The target is arsenate reductase from Betaproteobacteria.

Target sequence: MSTSATTVTLYGIPNCDTVKKARTWLDTNGIAYTFHDFKKAGLDAAQVNAWLKDVPWDVLVNRKGTTWRALSDVRKAAIIDNASATALMLESPSVIKRPVLQRHDGQPTQVGFSDVLYQQFFAIQS

Starting nanobody, numbered sequentially along the chain: QVQLQESGGGLVQAGGSLRLSCAASGSILSTRPTGWYRQAPGKEREFVAGIVLLDRTNYADSVKGRFTISRDNAKNTVYLQMNSLKPEDTAVYYCAVARYLSYEGDYIPERYMSYWGQGTQVTVSS

The predicted pose of the binder on its target:
Amino acid sequence: MSTSATTVTLYGIPNCDTVKKARTWLDTNGIAYTFHDFKKAGLDAAQVNAWLKDVPWDVLVNRKGTTWRALSDVRKAAIIDNASATALMLESPSVIKRPVLQRHDGQPTQVGFSDVLYQQFFAIQS
Amino acid sequence: QVQLQESGGGLVQAGGSLRLSCAASGSILSTRPTGWYRQAPGKEREFVAGIVLLDRTNYADSVKGRFTISRDNAKNTVYLQMNSLKPEDTAVYYCAVARYLSYEGDYIPERYMSYWGQGTQVTVSS
Repeated sequence: MSTSATTVTLYGIPNCDTVKKARTWLDTNGIAYTFHDFKKAGLDAAQVNAWLKDVPWDVLVNRKGTTWRALSDVRKAAIIDNASATALMLESPSVIKRPVLQRHDGQPTQVGFSDVLYQQFFAIQS
Repeated sequence: QVQLQESGGGLVQAGGSLRLSCAASGSILSTRPTGWYRQAPGKEREFVAGIVLLDRTNYADSVKGRFTISRDNAKNTVYLQMNSLKPEDTAVYYCAVARYLSYEGDYIPERYMSYWGQGTQVTVSS
């Protein structure tokens, strides 16, 4: 049974190390996917809101990265919920923890990459 | 749908032990962040113990050294072993499971949890 490319989407930036590792893992394991480069293609609120149904905003927003650290203390303090985090992520997509993975089969959105995470997530049947 | 069933609560003298169990349908507890929370009368629910990917565990300071969380993947069950119980441990204890698999924090905030059990009463008499 072949896996359809339209059921898996990987979001990120192509030259990010964790994104490269995730793409290599998917390729090696025969999982077809669509890659969404969110710096080139952008993002809309619907995409980010779909992620936030499964992923807490303070996991999705990479508060250890340079984009977050460059924000003023006032701006950081204003990021307190899904709405304010969405606005930030749409304004500055580089703040998003990468990659974001969607299966589009009812399984929850995942963020980040490790071999163990992907092994376990793709062992789950829909 | 995740369905959680807690058991093992009861009345125990100070210094005694109890083991709480949280069973779920399917294999969902094997990978997902799972935590125990408790709520004493008139107080807000608080984190007690959590187990995340690769069986990494975290504990509230008030229970470190006395409580142990563990997971039996074959039985799809998470346990909370409670030793050296004190009257201040009296509370309703809740098992909770997150939708998001990859959590890296030291404590699992309640807002990360999507599925909750009904709770089991633990009463520690002096």

All structures and binding outcomes here come from computation, not experiment.

## Variant 1: position 100

With lysine in place of the binder's Tyr100, predicted affinity decreases sharply. The tyrosine, in the CDR3 loop, rests against target Pro56, whereas the lysine variant cannot be placed reliably on the target. A flexible, charged chain is probably a poor substitute for a broad ring here. The starting design remains the parent.

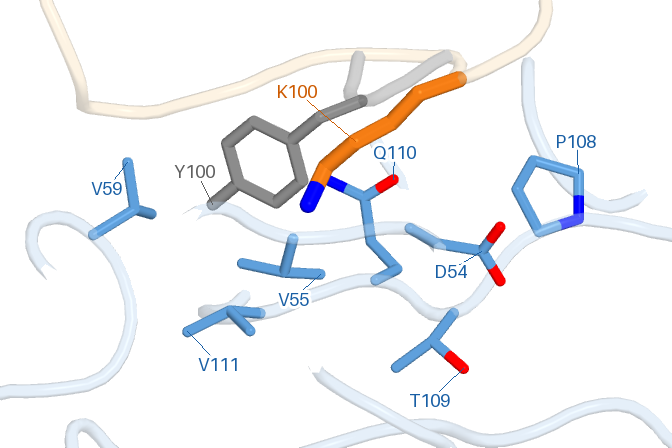
Lysine (new, orange) in place of Tyr100 (old, gray), with target residues in blue, including Asp54, Val55, Val59 and Gln110. In every panel, a dashed line is a polar contact in that particular model; the text follows the consensus of the predictions, so the two can differ.

## Variant 2: position 102

Glycine in place of Ser102 in CDR3 is expected to help. Serine lies against target Leu117, while glycine only grazes that residue and Gln110. Binder Arg32 gains a hydrogen bond to target Gln107, and binder Glu104 loses its salt bridge to target Lys97. Glycine's backbone freedom may let the loop settle more comfortably. This variant becomes the parent.

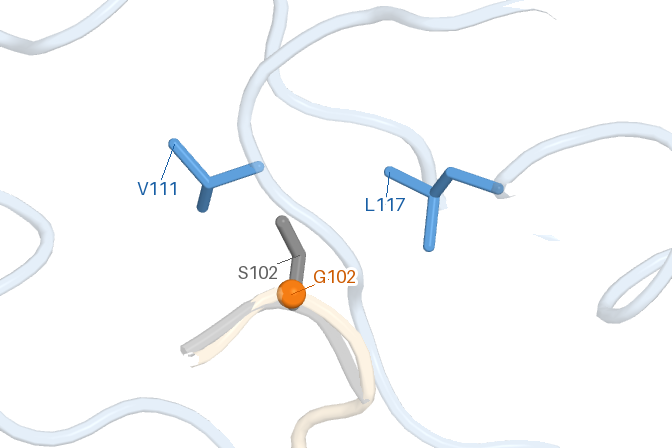
Glycine in place of Ser102, beside target Val111 and Leu117.

## Variant 3: positions 98 and 103

Arginine in place of Ala98 and leucine in place of Tyr103, both in CDR3, are predicted to stabilize the complex. Position 98 has no lasting target contact before or after. Tyr103 has none either, but leucine nestles against target Gly112, Phe113 and Leu117. Binder Arg99 gains a hydrogen bond to the target backbone at Gly106, while binder Tyr100 loses one at Val111. The new hydrophobic contact is a plausible cause, though neither replacement is tested alone. Both are carried forward.

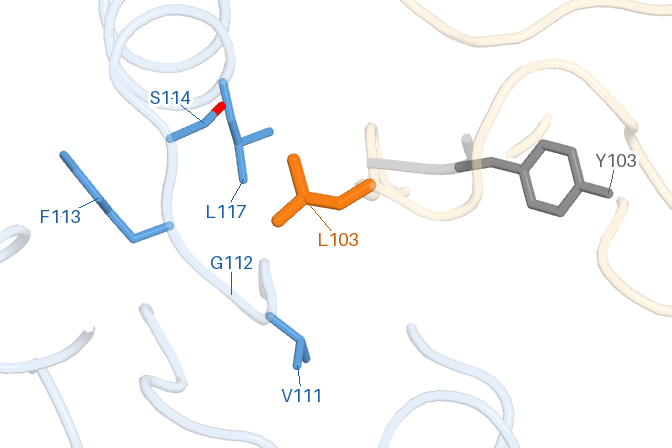
Leucine in place of Tyr103 near target Gly112, Phe113 and Leu117, with the old binder overlaid on the new pose.

## Variant 4: position 104

Tryptophan in place of Glu104 in CDR3 is expected to hurt considerably. In the current parent, the glutamate again forms a salt bridge with target Lys97. Tryptophan gives up that charge pairing and finds no steady partner, while binder Tyr112 loses its hydrogen bond and packing with target Asp58. Both losses may contribute, and the parent stays.

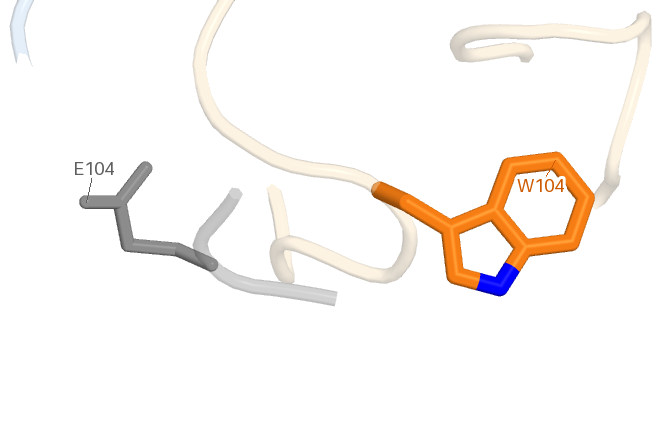
Tryptophan in place of Glu104, with the old binder overlaid on the new pose and no target residue close enough to draw.

## Variant 5: positions 100 and 112

Glycine in place of Tyr100, together with leucine in place of Tyr112, is predicted to destabilize the complex severely. In the parent's CDR3, Tyr100 meets target Val55, Val59 and Gln110, while Tyr112 covers target Pro56, Asp58 and Val59 and hydrogen-bonds to Asp58. The variant has no dependable binding mode and is dropped. Removing both rings probably strips away too much contact surface.

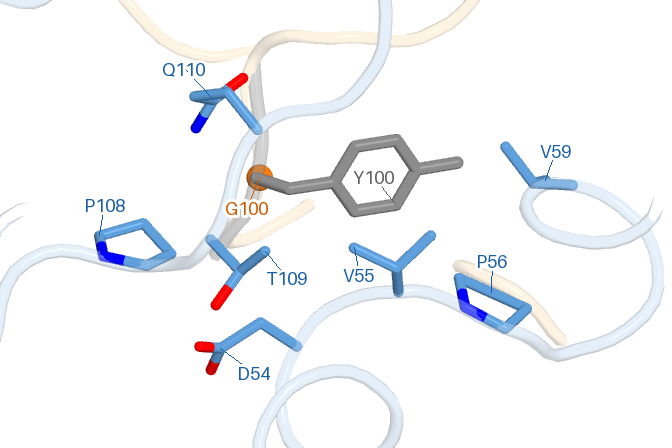
Glycine in place of Tyr100, near target Val55, Pro56, Val59 and Gln110.

## Variant 6: positions 31 and 100

With valine in place of Thr31 in CDR1 and tryptophan in place of Tyr100 in CDR3, predicted affinity increases. Threonine touches target Ile124, and the similarly sized but nonpolar valine also reaches Gln120. At position 100, the ring's target partners shift from Val55, Val59 and Gln110 to Asp54, Val55 and Pro56. Either replacement could improve the fit, and both enter the new parent.

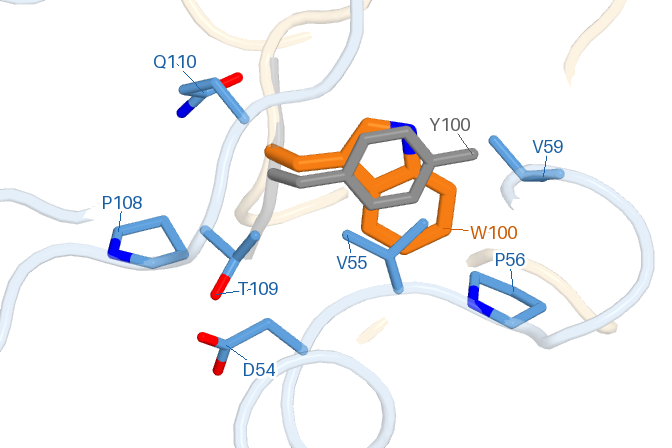
Tryptophan in place of Tyr100, near target Asp54, Val55, Pro56 and Gln110.

## Variant 7: positions 102 and 108

Serine in place of Gly102 and phenylalanine in place of Ile108, both in CDR3, are expected to hurt. Where glycine makes only glancing contact, serine presses on target Leu117 and hydrogen-bonds to the target backbone at Val111. Neither residue at 108 engages the target. However, binder Leu53, Arg99 and Leu101 lose their respective contacts with target Val116, Gly106 and Gln120. The new bond apparently fails to repay these losses, and the pair is discarded.

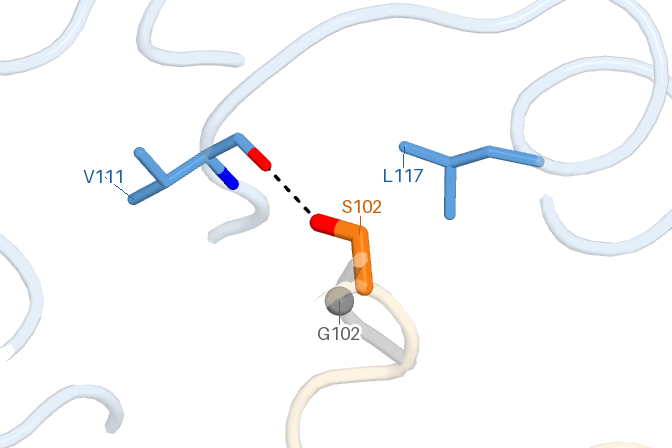
Serine in place of Gly102, beside target Val111 and Leu117.

## Variant 8: positions 105 and 109

With valine in place of Gly105 and arginine in place of Pro109, predicted affinity decreases steeply. Neither CDR3 position holds the target before or after. Yet binder Leu103 lets go of target Phe113 and Leu117, while binder Tyr107 picks up target Val59. Glycine and proline strongly influence backbone shape, so replacing them may rearrange the loop. The parent is kept.

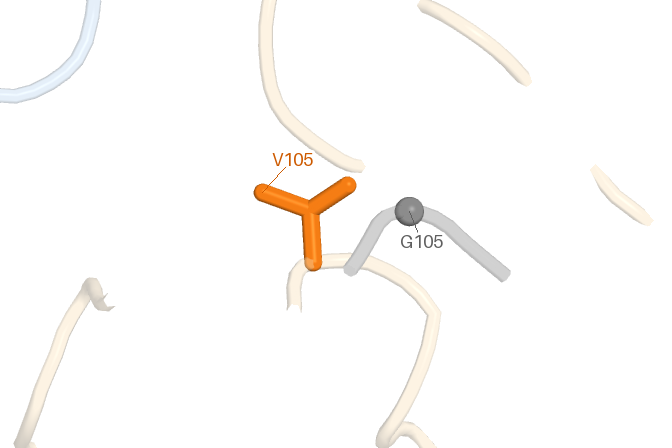
Valine in place of Gly105, with no target residue near enough to show.

## Variant 9: positions 101 and 112

Alanine in place of Leu101 and histidine in place of Tyr112 are predicted to destabilize the complex greatly. In the parent's CDR3, Leu101 sits among target Gln110, Leu117, Gln120 and Phe121, its backbone hydrogen-bonded to Gln110, and Tyr112 holds target Pro56, Asp58 and Val59. No convincing bound arrangement emerges for the variant, perhaps because the smaller side chains underfill these sites. Neither is retained.

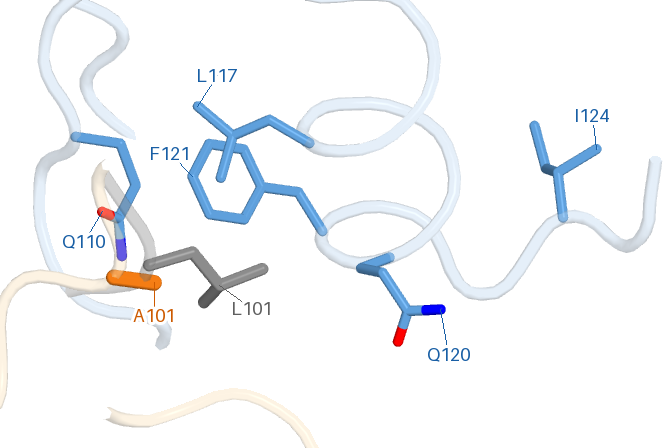
Alanine in place of Leu101, among target Gln110, Leu117, Gln120, Phe121 and Ile124.

## Variant 10: positions 29 and 102

Phenylalanine in place of Leu29 in CDR1, with serine in place of Gly102 in CDR3, is expected to hurt substantially. Position 29 makes no persistent target contact either way. Glycine brushes target Gln110 and Leu117, and serine brushes only Leu117. These contacts do not explain so large a loss. The parent stands.

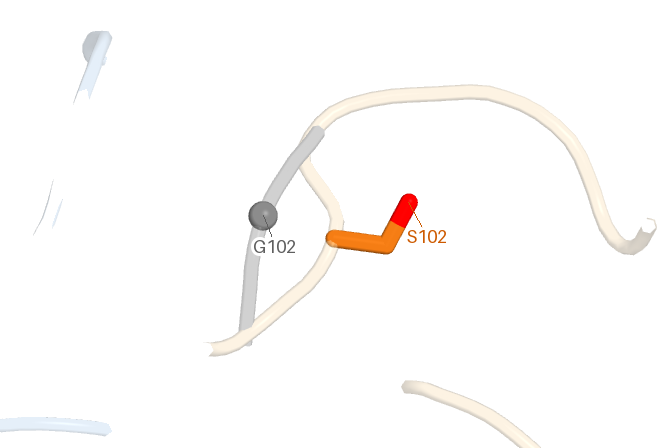
Serine in place of Gly102, with no target residue within drawing range.

## Variant 11: position 32

Predicted affinity decreases with glycine in place of Arg32 in CDR1. Arginine hydrogen-bonds to target Gln107, and glycine has no side chain to do so. Binder Leu101 also loses touch with target Gln120. The polar link appears useful, and Arg32 is kept.

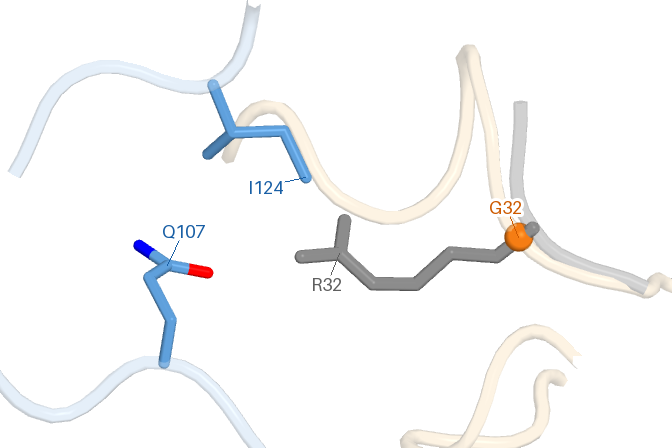
Glycine in place of Arg32, near target Gln107 and Ile124.

## Variant 12: position 102

On its own, serine in place of Gly102 is predicted to destabilize the complex. Both residues merely skim target Gln110 and Leu117, but the neighboring binder Leu103 loses target Phe113. This supports a role for glycine in loop shape, and it stays. The larger drop in variant 10 suggests that Phe29 adds a cost there.

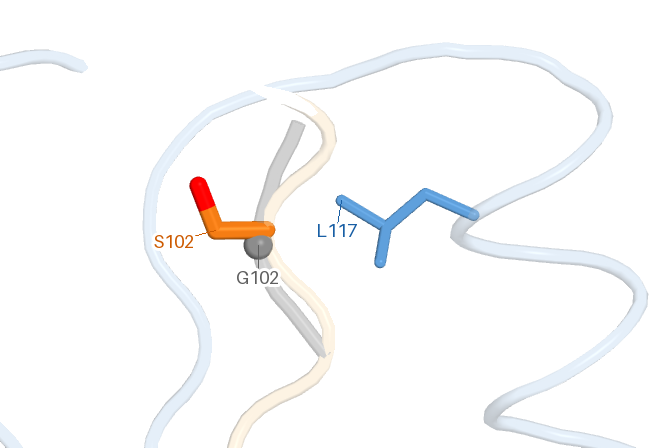
Serine in place of Gly102, beside target Leu117.

## Variant 13: position 105

Valine in place of Gly105, now alone, is expected to hurt. Neither residue has a steady target partner, but binder Leu103 slips off target Leu117. A branched side chain may restrict the backbone that presents Leu103. The penalty is milder than in variant 8, suggesting that Arg109 contributes there. Gly105 remains.

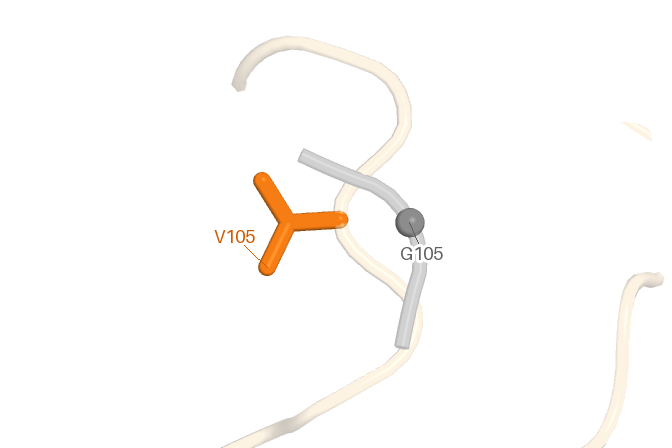
Valine in place of Gly105, too far from the target for any of its residues to appear.

## Variant 14: positions 102 and 109

With serine in place of Gly102 and arginine in place of Pro109, predicted affinity decreases. Serine keeps glycine's faint contact with target Leu117 but not Gln110, and position 109 stays unengaged. Binder Trp100 gains contact with target Pro108. The outcome resembles that of serine alone, so arginine's share is unclear. The parent is unchanged.

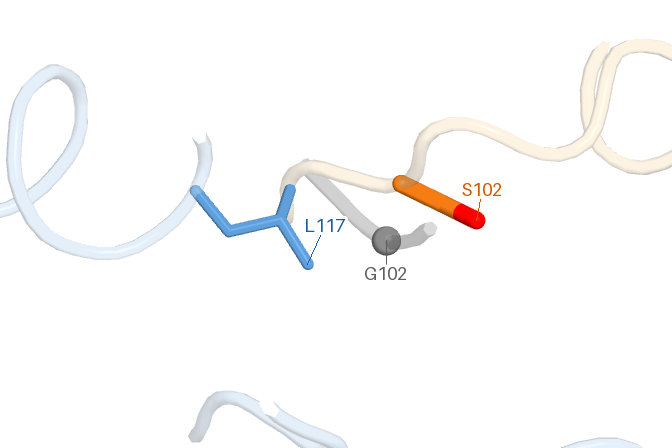
Serine in place of Gly102, next to target Leu117.

## Variant 15: positions 108 and 109

Phenylalanine in place of Ile108 and arginine in place of Pro109 are predicted to destabilize the complex strongly. Neither the old nor the new residues make lasting target contact, yet binder Leu103 again parts from target Phe113 and Leu117. An indirect change in CDR3 shape seems likely. Neither replacement is adopted.

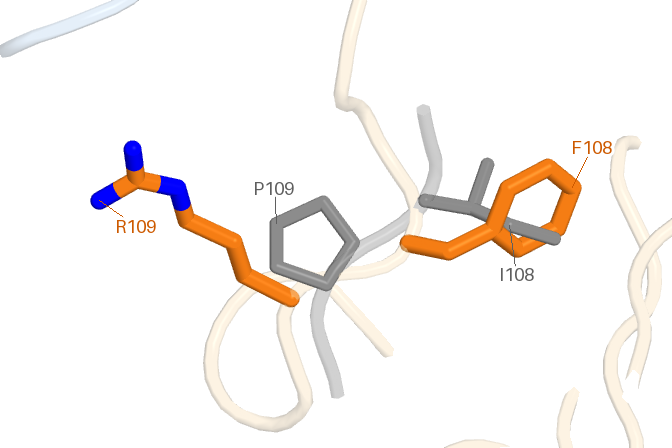
Phenylalanine in place of Ile108 and arginine in place of Pro109, with no target residue close enough to draw.

## What the predictions favor

The best design is variant 6, which differs from the start by Val31, Arg98, Trp100, Gly102 and Leu103. Its predicted binding is far better than the starting nanobody's, though confidence in the modelled interface is moderate.

Final sequence: QVQLQESGGGLVQAGGSLRLSCAASGSILSVRPTGWYRQAPGKEREFVAGIVLLDRTNYADSVKGRFTISRDNAKNTVYLQMNSLKPEDTAVYYCAVRRWLGLEGDYIPERYMSYWGQGTQVTVSS

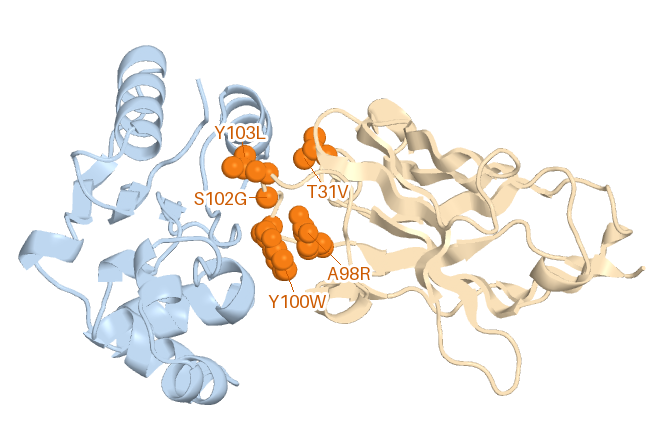
The whole final complex, with the target pale blue, the binder pale orange and side chains that differ from the start as orange spheres.

The predictions favor an interface carried mainly by CDR3. They prefer a large aromatic at 100 against target Asp54, Val55 and Pro56, leucine at 101 against target Leu117 and Phe121, leucine at 103 against target Phe113 and Leu117, and tyrosine at 112 to cover target Pro56 and Val59 and hydrogen-bond to Asp58. Most of these preferences rest on paired replacements.

Around this core, nonpolar Val31, Leu53 and Leu54 of the binder meet the target stretch from Val116 to Ile124. Binder Arg32 hydrogen-bonds to target Gln107, and binder Arg99 and Arg111, neither varied here, form salt bridges with target Asp54 and Asp58.

The predictions disfavor lysine at 100, tryptophan at 104, glycine at 32 and smaller side chains in the core. They also favor keeping the binder's Gly102 and Gly105 and, less certainly, Leu29, Ile108 and Pro109. These residues have little or no target contact, but those in CDR3 may position the side chains that do.